The target was a CARD domain-containing protein from Cyanobacteriota, possibly a single domain of it. Its binding site was a mostly helical surface where hydrophobic side chains lay among charged ones.

Target sequence: MNASTLRQLWSLIEDTHTNILLEVNDAELIQQLLRRLENQKLISSEEMKVIRAYISSRLPLIRDLAMLRRGCT

Starting nanobody (VHH): EVQLVESGGGLVQPGGSLRLSCAASGFTFSRYHMGWFRQAPGQEREFVALITPGRGYTDYSDSAKGRFTISRDNAKNTVYLQMNSLKPEDTGVYFCAAASRHAFLFEADFYDYWGQGTQVTVSS

In silico complex, binder last:
């Protein structure tokens, strides 16, 4: 998976409302992020499998960062 | 004033282990993300590992995953990098960094504070 795709993915996560990042279940959140990334960029089915695994393994990190964003101020 | 002071670098044989430490002062350590970056001669700094404040979630570069472990001790204001199964390509200057932002933590540009670095050399 290339650095450009990772940067786009984390930009999408940053742009996602913290309530969604914290309250939507794991499967739904993964699907929403994948759909939004696919809308911005052509991604092969093989790359999509890699990106899905990446997001799945990092859901705790994604949610923790969202909690910190909401608690800052 | 903010200080990050790395230590624990040195010369080690391939397959060996080192533990880096980074002592922090001048900011509220427990509220900052901590990261390790490295730089080989003629190369840009590359991300190695990060650890979040609070719950302490970690992430690693592909090259570090499975071999390196980042940890932190908020009581001592110190972050660590345990490096196992070291390879010659791990050679470089290792930098401790701190960020208050909750995004883009894989990018050196988003870290607020930096140490001076500690040299790690993996050679026979």
């Amino acid at each position: 998976m290339n650095a450009s795709t990772l940067r786009q993915l984390w930009s999408l996560i940053e742009d996602t409302h913290t309530n969604i990042l914290l309250e939507v279940n794991d499967a739904e959140l993964i699907q929403q992020l994948l759909r939004r990334l696919e809308n911005q960029k052509l991604i092969s089915s093989e790359e999509m499998k890699v990106i899905r695994a990446y997001i799945s393994s990092r859901l705790p990190l994604i949610r923790d960062l969202a909690m910190l964003r909401r608690g800052c101020t | 004033e903010v200080q990050l002071v790395e230590s624990g670098g040195g010369l080690v044989q391939p397959g060996g282990s080192l533990r880096l430490s980074c002592a922090a002062s001048g900011f509220t350590f427990s509220r900052y993300h901590m990261g390790w970056f490295r730089q080989a001669p003629g190369q840009e700094r590359e991300f190695v590992a990060l650890i979040t404040p609070g719950r302490g979630y970690t992430d690693y570069s592909d090259s570090a995953k499975g071999r390196f472990t980042i940890s932190r001790d908020n009581a001592k204001n110190t972050v660590y990098l345990q490096m196992n199964s070291l390879k010659p390509e791990d050679t470089g200057v290792y930098f401790c960094a701190a960020a208050s932002r909750h995004a883009f933590l894989f990018e050196a540009d988003f870290y607020d504070y930096w140490g001076q670095g500690t040299q790690v050399t993996v050679s026979s």

Residues are numbered sequentially along each chain, not by an antibody scheme. At the start, the binder's CDR2 lay against target R58, P60, L61, D64 and L68, while CDR3 reached target R7, W10, S11 and E14 as well as L68, R69 and C72. All structures were modeled, so every effect on binding is a prediction rather than a measurement.

## Step 1: F104I

The CDR3 substitution F104I was predicted to bind worse than the starting design and was dropped. Phenylalanine had rested against target S11 and E14, whereas isoleucine gave no reliable binding geometry. A shorter, branched side chain may have fitted this surface poorly.

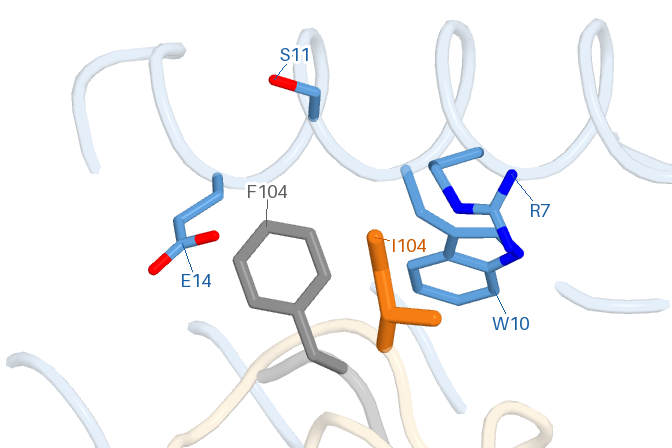
F104I near target R7, W10, S11 and E14, with the old side chain in gray, the new one in orange and target residues in blue. The close-ups each come from a single predicted structure, whose polar contacts are dashed; the text follows the consensus of the predictions, so the two can differ.

## Step 2: F104Y

With F104Y, predicted binding was greatly improved, and this became the working design. The ring traded target S11 and E14 for W10 and L61, plausibly better partners for an aromatic group. Binder R55 and R101 gained salt bridges to target D64 and E14, respectively, and binder F106 reached target L6. Although CDR2 lost some packing, the benefit may have been spread across the interface.

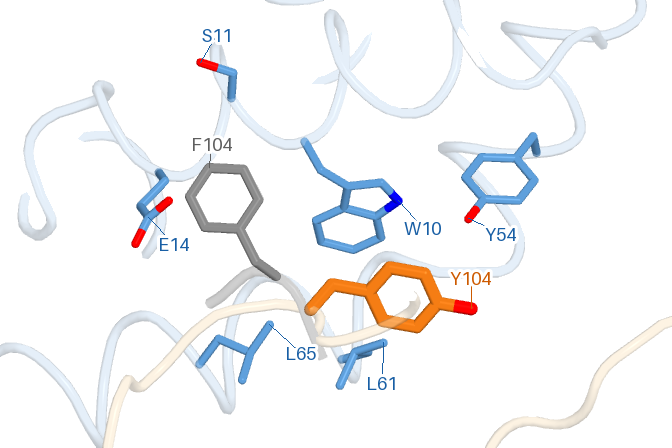
F104Y among target W10, S11, E14, Y54, L61 and L65.

## Step 3: F106W

F106W, also in CDR3, was expected to reduce affinity sharply and was not kept. Phenylalanine had nestled against target L6, R7 and W10. With tryptophan the binder could not be placed reliably, perhaps because the larger ring lacked room.

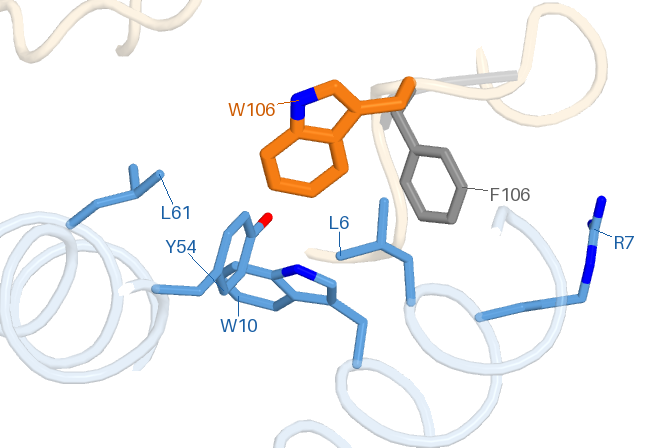
F106W beside target L6, R7, W10, Y54 and L61.

## Step 4: D59Y

D59Y in CDR2 made the nanobody much less likely to bind, by the model, so aspartate stayed. It had formed a salt bridge with target R58, which neutral tyrosine could not reproduce. The variant had no dependable complex, and either lost charge or added bulk could have been responsible.

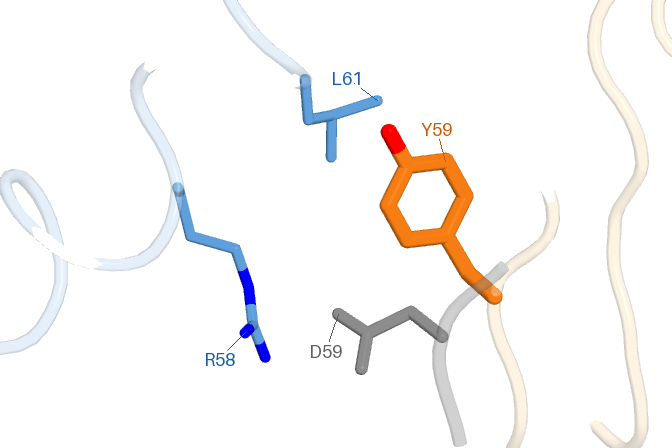
D59Y next to target R58 and L61.

## Step 5: H33W

The CDR1 substitution H33W was predicted to bind far worse and was discarded. Histidine had only grazed target L65 and L68. Tryptophan might in principle have covered these leucines, but no convincing bound arrangement emerged, suggesting that the light contact did not mean spare room.

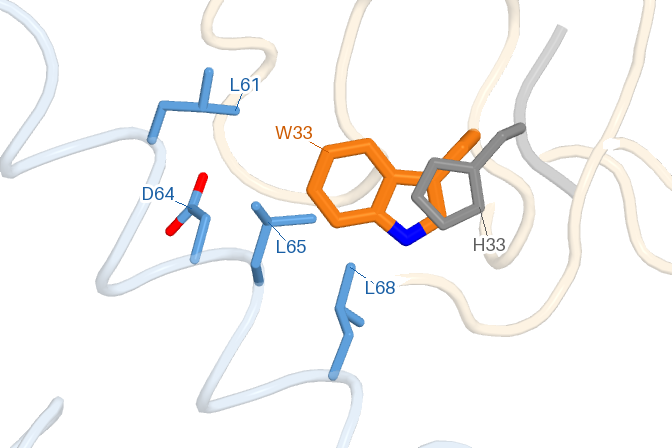
H33W facing target L61, D64, L65 and L68.

## Step 6: P53Y/R55H

The CDR2 pair P53Y/R55H was expected to give a weaker binder and was set aside. Tyrosine kept proline's contact with target L68, while histidine replaced arginine's salt bridge to target D64 with hydrogen bonds. Binder Y57 gained contact with target D64, and binder Y104 left target L61. Losing the charge pair may have mattered, but the two substitutions could not be separated.

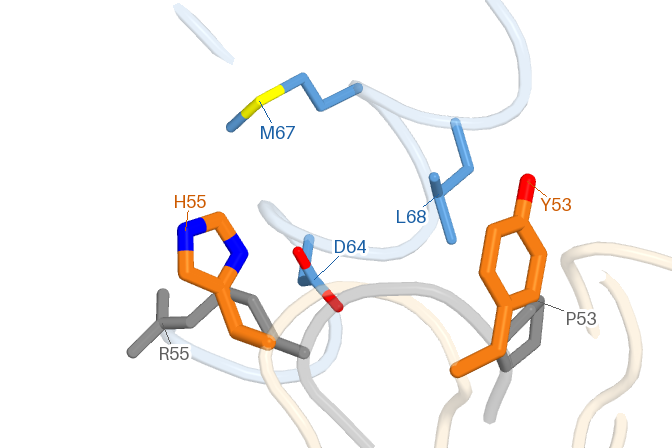
P53Y/R55H with target D64, M67 and L68.

## Step 7: Y57T

Y57T in CDR2 was expected to enhance affinity and joined Y104 in the working design. Tyrosine had leaned on target L61. Threonine touched target P60, L61 and D64 and hydrogen-bonded to D64, so its small size probably let the loop settle more snugly.

The binder shifted, bringing its T52 into a hydrogen bond with target D64 and its R55 against target M67. In exchange, it gave up the R55 salt bridge and the contacts of Y104 with target L61 and F106 with target L6.

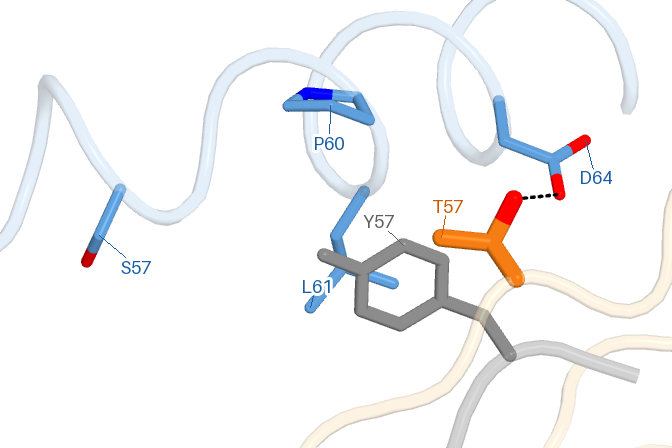
Y57T alongside target S57, P60, L61 and D64.

## Step 8: T57N/Y104N

For T57N/Y104N, predicted binding was greatly reduced, and neither substitution was retained. Binder N57 hydrogen-bonded to target D64 and the P60 backbone but lacked threonine's contact with L61. Binder Y104 had by then lain against target L6 and W10, whereas N104 reached only W10. Binder T52 and R55 also lost packing, so polar bonding apparently did not offset a looser fit.

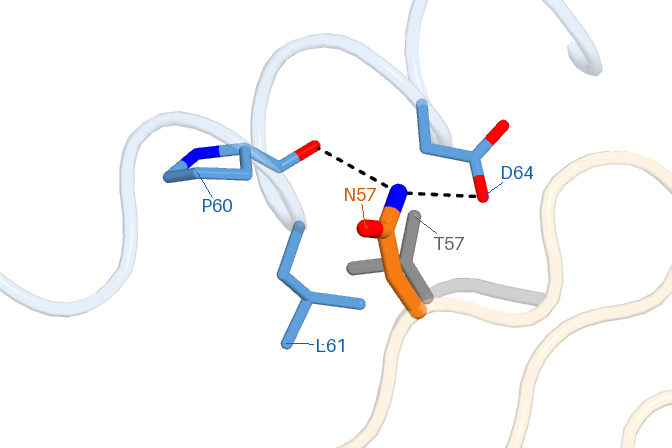
T57N near target P60, L61 and D64.

## Step 9: G54F/Y104R

G54F/Y104R was predicted to bind better and became the working design. In CDR2, glycine had made no lasting contact, while phenylalanine reached target L68 and T73. In CDR3, arginine left target L6 and W10 to lie against E14, with a backbone hydrogen bond. Binder R55 regained its salt bridge to target D64 and bonded to the C72 backbone. Both added hydrophobic cover and a positive charge near E14 were plausible benefits, but neither substitution was tried alone.

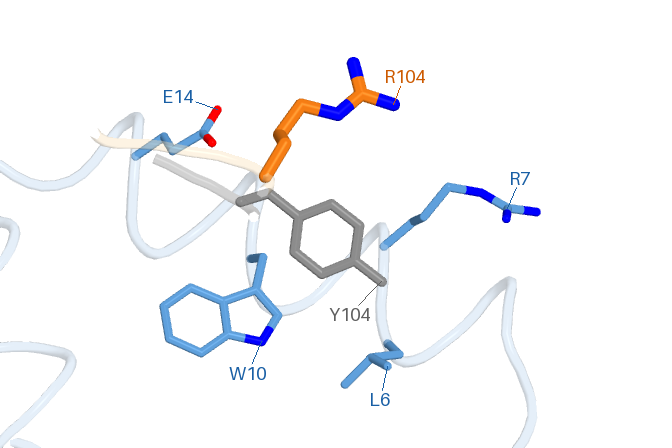
Y104R among target L6, R7, W10 and E14.

## Step 10: R55Q/D59T

R55Q/D59T was expected to yield a much weaker binder and was rejected. Glutamine still touched target D64 but lost arginine's salt bridge and its reach to M67 and C72. Threonine stayed against target L61 and exchanged the R58 salt bridge for a hydrogen bond. Together, the neutral residues seemed poor substitutes for complementary charges in CDR2.

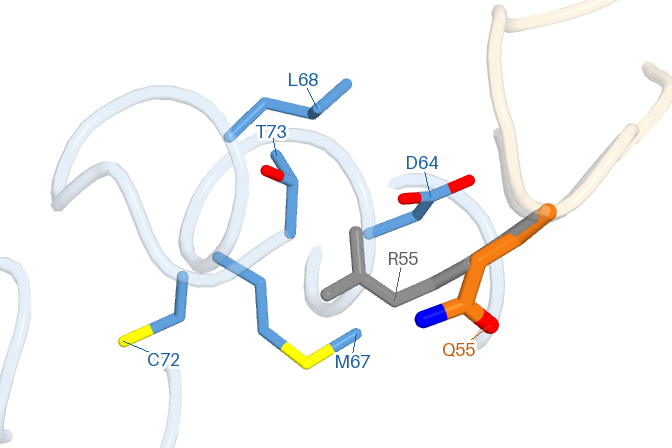
R55Q beside target D64, M67, L68, C72 and T73.

## Step 11: T57Y

The reversion T57Y was predicted to bind far worse, so threonine remained. Tyrosine touched target P60 and D64 but lost the L61 contact and the hydrogen bond to D64. Binder T52, R55 and framework Y60 lost interactions too, supporting the inference that a large ring here disturbed the seating of the loop.

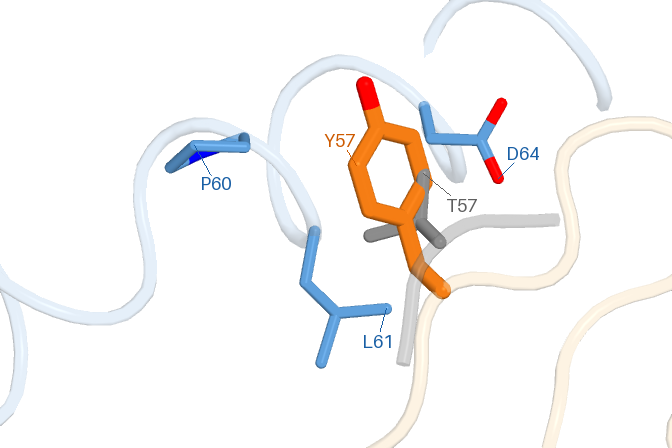
T57Y facing target P60, L61 and D64.

## Step 12: F54H

F54H left the design less likely to bind, by the model, and was not adopted. Phenylalanine had covered target L68 and T73, but the more polar histidine found no consistent partner. Neighboring binder R55 lost its salt bridge to target D64 and its bond to C72, suggesting that F54 also helped position it.

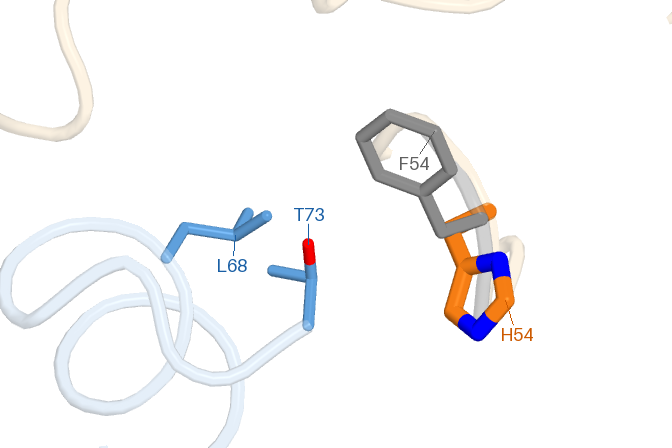
F54H next to target L68 and T73.

## Step 13: R55Q/H102Y

With R55Q/H102Y, predicted binding was sharply reduced, and the working design stood. Binder R55 had engaged target D64, M67 and C72, while H102 in CDR3 had rested on target L68 and R69. The new complex was too uncertain to interpret, leaving each substitution's share unknown.

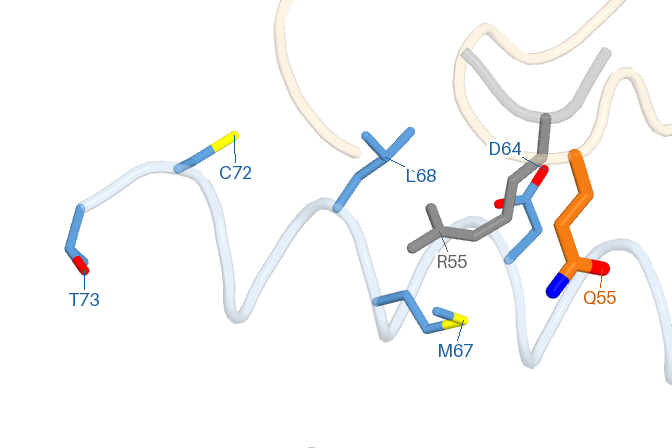
R55Q with target D64, M67, L68, C72 and T73.

## Step 14: R55V

R55V was expected to reduce affinity and was dropped. Valine kept contact with target D64 but offered no salt bridge and reached neither M67 nor the C72 backbone. As a single substitution, it pointed more directly to the value of arginine's length and charge.

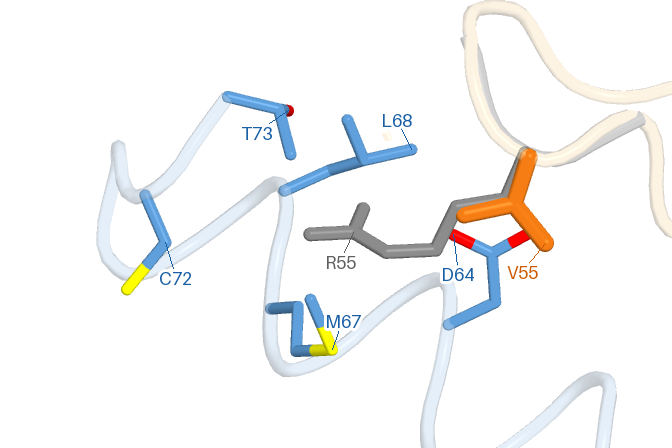
R55V near target D64, M67, L68, C72 and T73.

## Step 15: L50M/H102R

L50M/H102R was predicted to bind much worse and went no further. Binder L50 in CDR2 had met target L61, and binder H102 had met target L68 and R69. The variant had no trustworthy placement. Repulsion between the new arginine and target R69 was conceivable, but no contacts were available to distinguish that from an effect of methionine.

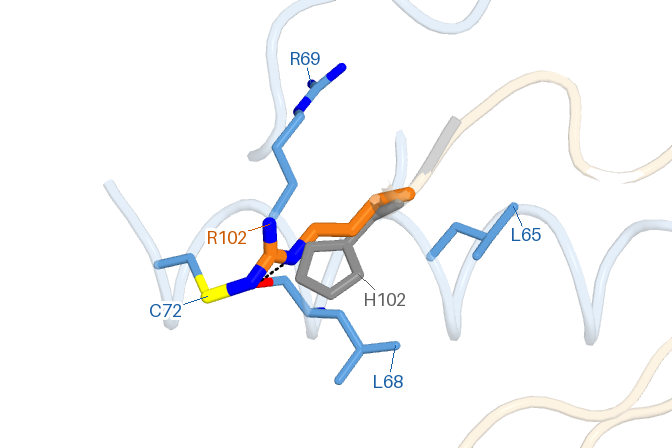
H102R alongside target L65, L68, R69 and C72.

## Step 16: F54M/E107N

F54M/E107N was expected to make a weaker binder and was not carried forward. Methionine retained phenylalanine's contact with target T73 but missed L68. In CDR3, glutamate had lain against the positively charged target R7, whereas asparagine made no stable contact. Binder Y60 also lost its backbone hydrogen bond to target R58. Any of these losses could have contributed.

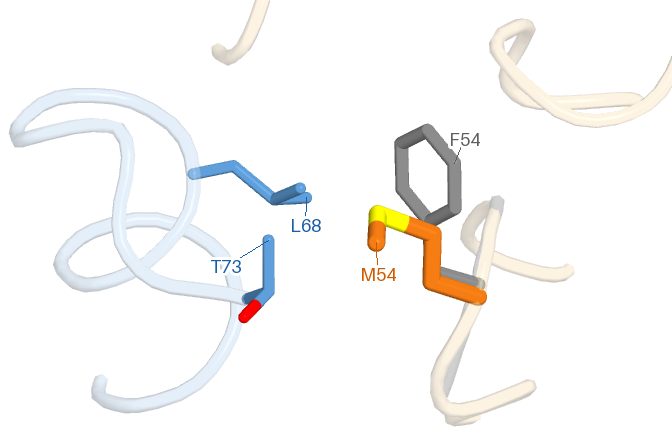
F54M beside target L68 and T73.

## Step 17: P53I

P53I made binding far less likely, by the model, and proline was kept. Both side chains touched target L68, but with isoleucine, binder T52 lost its packing against target D64 and binder R55 lost target M67 and C72. Proline's rigid backbone may have held CDR2 in the shape its neighbors needed.

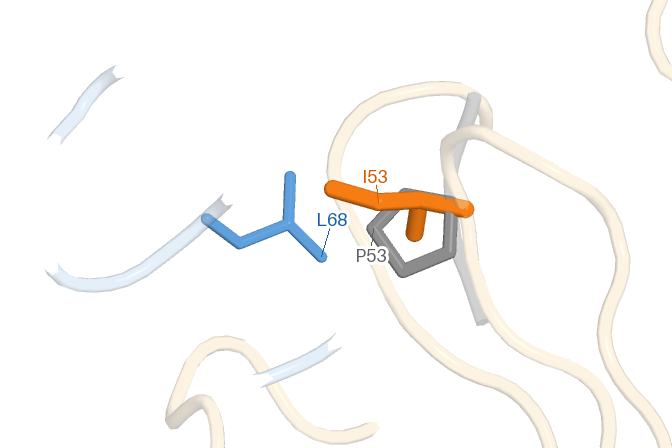
P53I next to target L68.

## The resulting design

The best design overall came from step 9 and carried G54F/Y57T/F104R relative to the start. It was predicted to bind far better than the starting nanobody, and its interface was modeled with confidence.

Final sequence: EVQLVESGGGLVQPGGSLRLSCAASGFTFSRYHMGWFRQAPGQEREFVALITPFRGTTDYSDSAKGRFTISRDNAKNTVYLQMNSLKPEDTGVYFCAAASRHARLFEADFYDYWGQGTQVTVSS

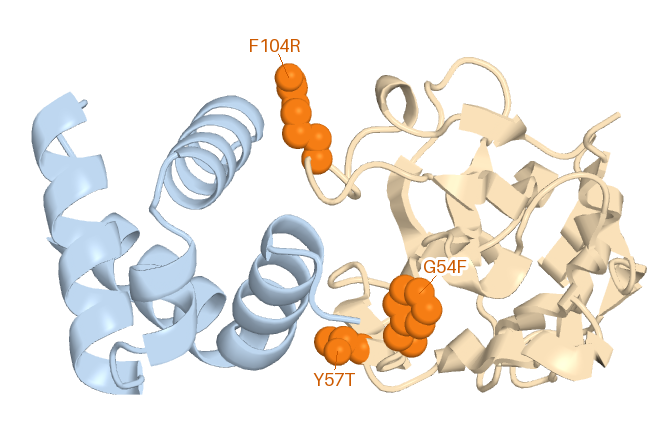
The whole final complex, with the target in pale blue, the binder in pale orange and the side chains of G54F/Y57T/F104R as orange spheres.

## What the predictions favored

The predictions favored a CDR2 seated closely around target D64, with hydrogen bonds from binder T52 and T57 and a salt bridge from the long, positive R55. Binder D59 supplied an acidic partner for target R58. Hydrophobic contacts flanked these bonds, with binder L50 on target L61 and the rigid P53 and aromatic F54 on target L68.

In CDR3, the favored arrangement put phenylalanine at 106 against target W10 and L61. Binder position 104 accepted either tyrosine near target W10 or, together with G54F, arginine at target E14. Binder H102 near target L68 and R69, and acidic E107 near target R7, were retained, though both were changed only in pairs.

The models disfavored extra bulk at binder positions 33, 57 and 106, isoleucine at 53 or 104, a more polar ring at 54, and neutral replacements for R55 or D59.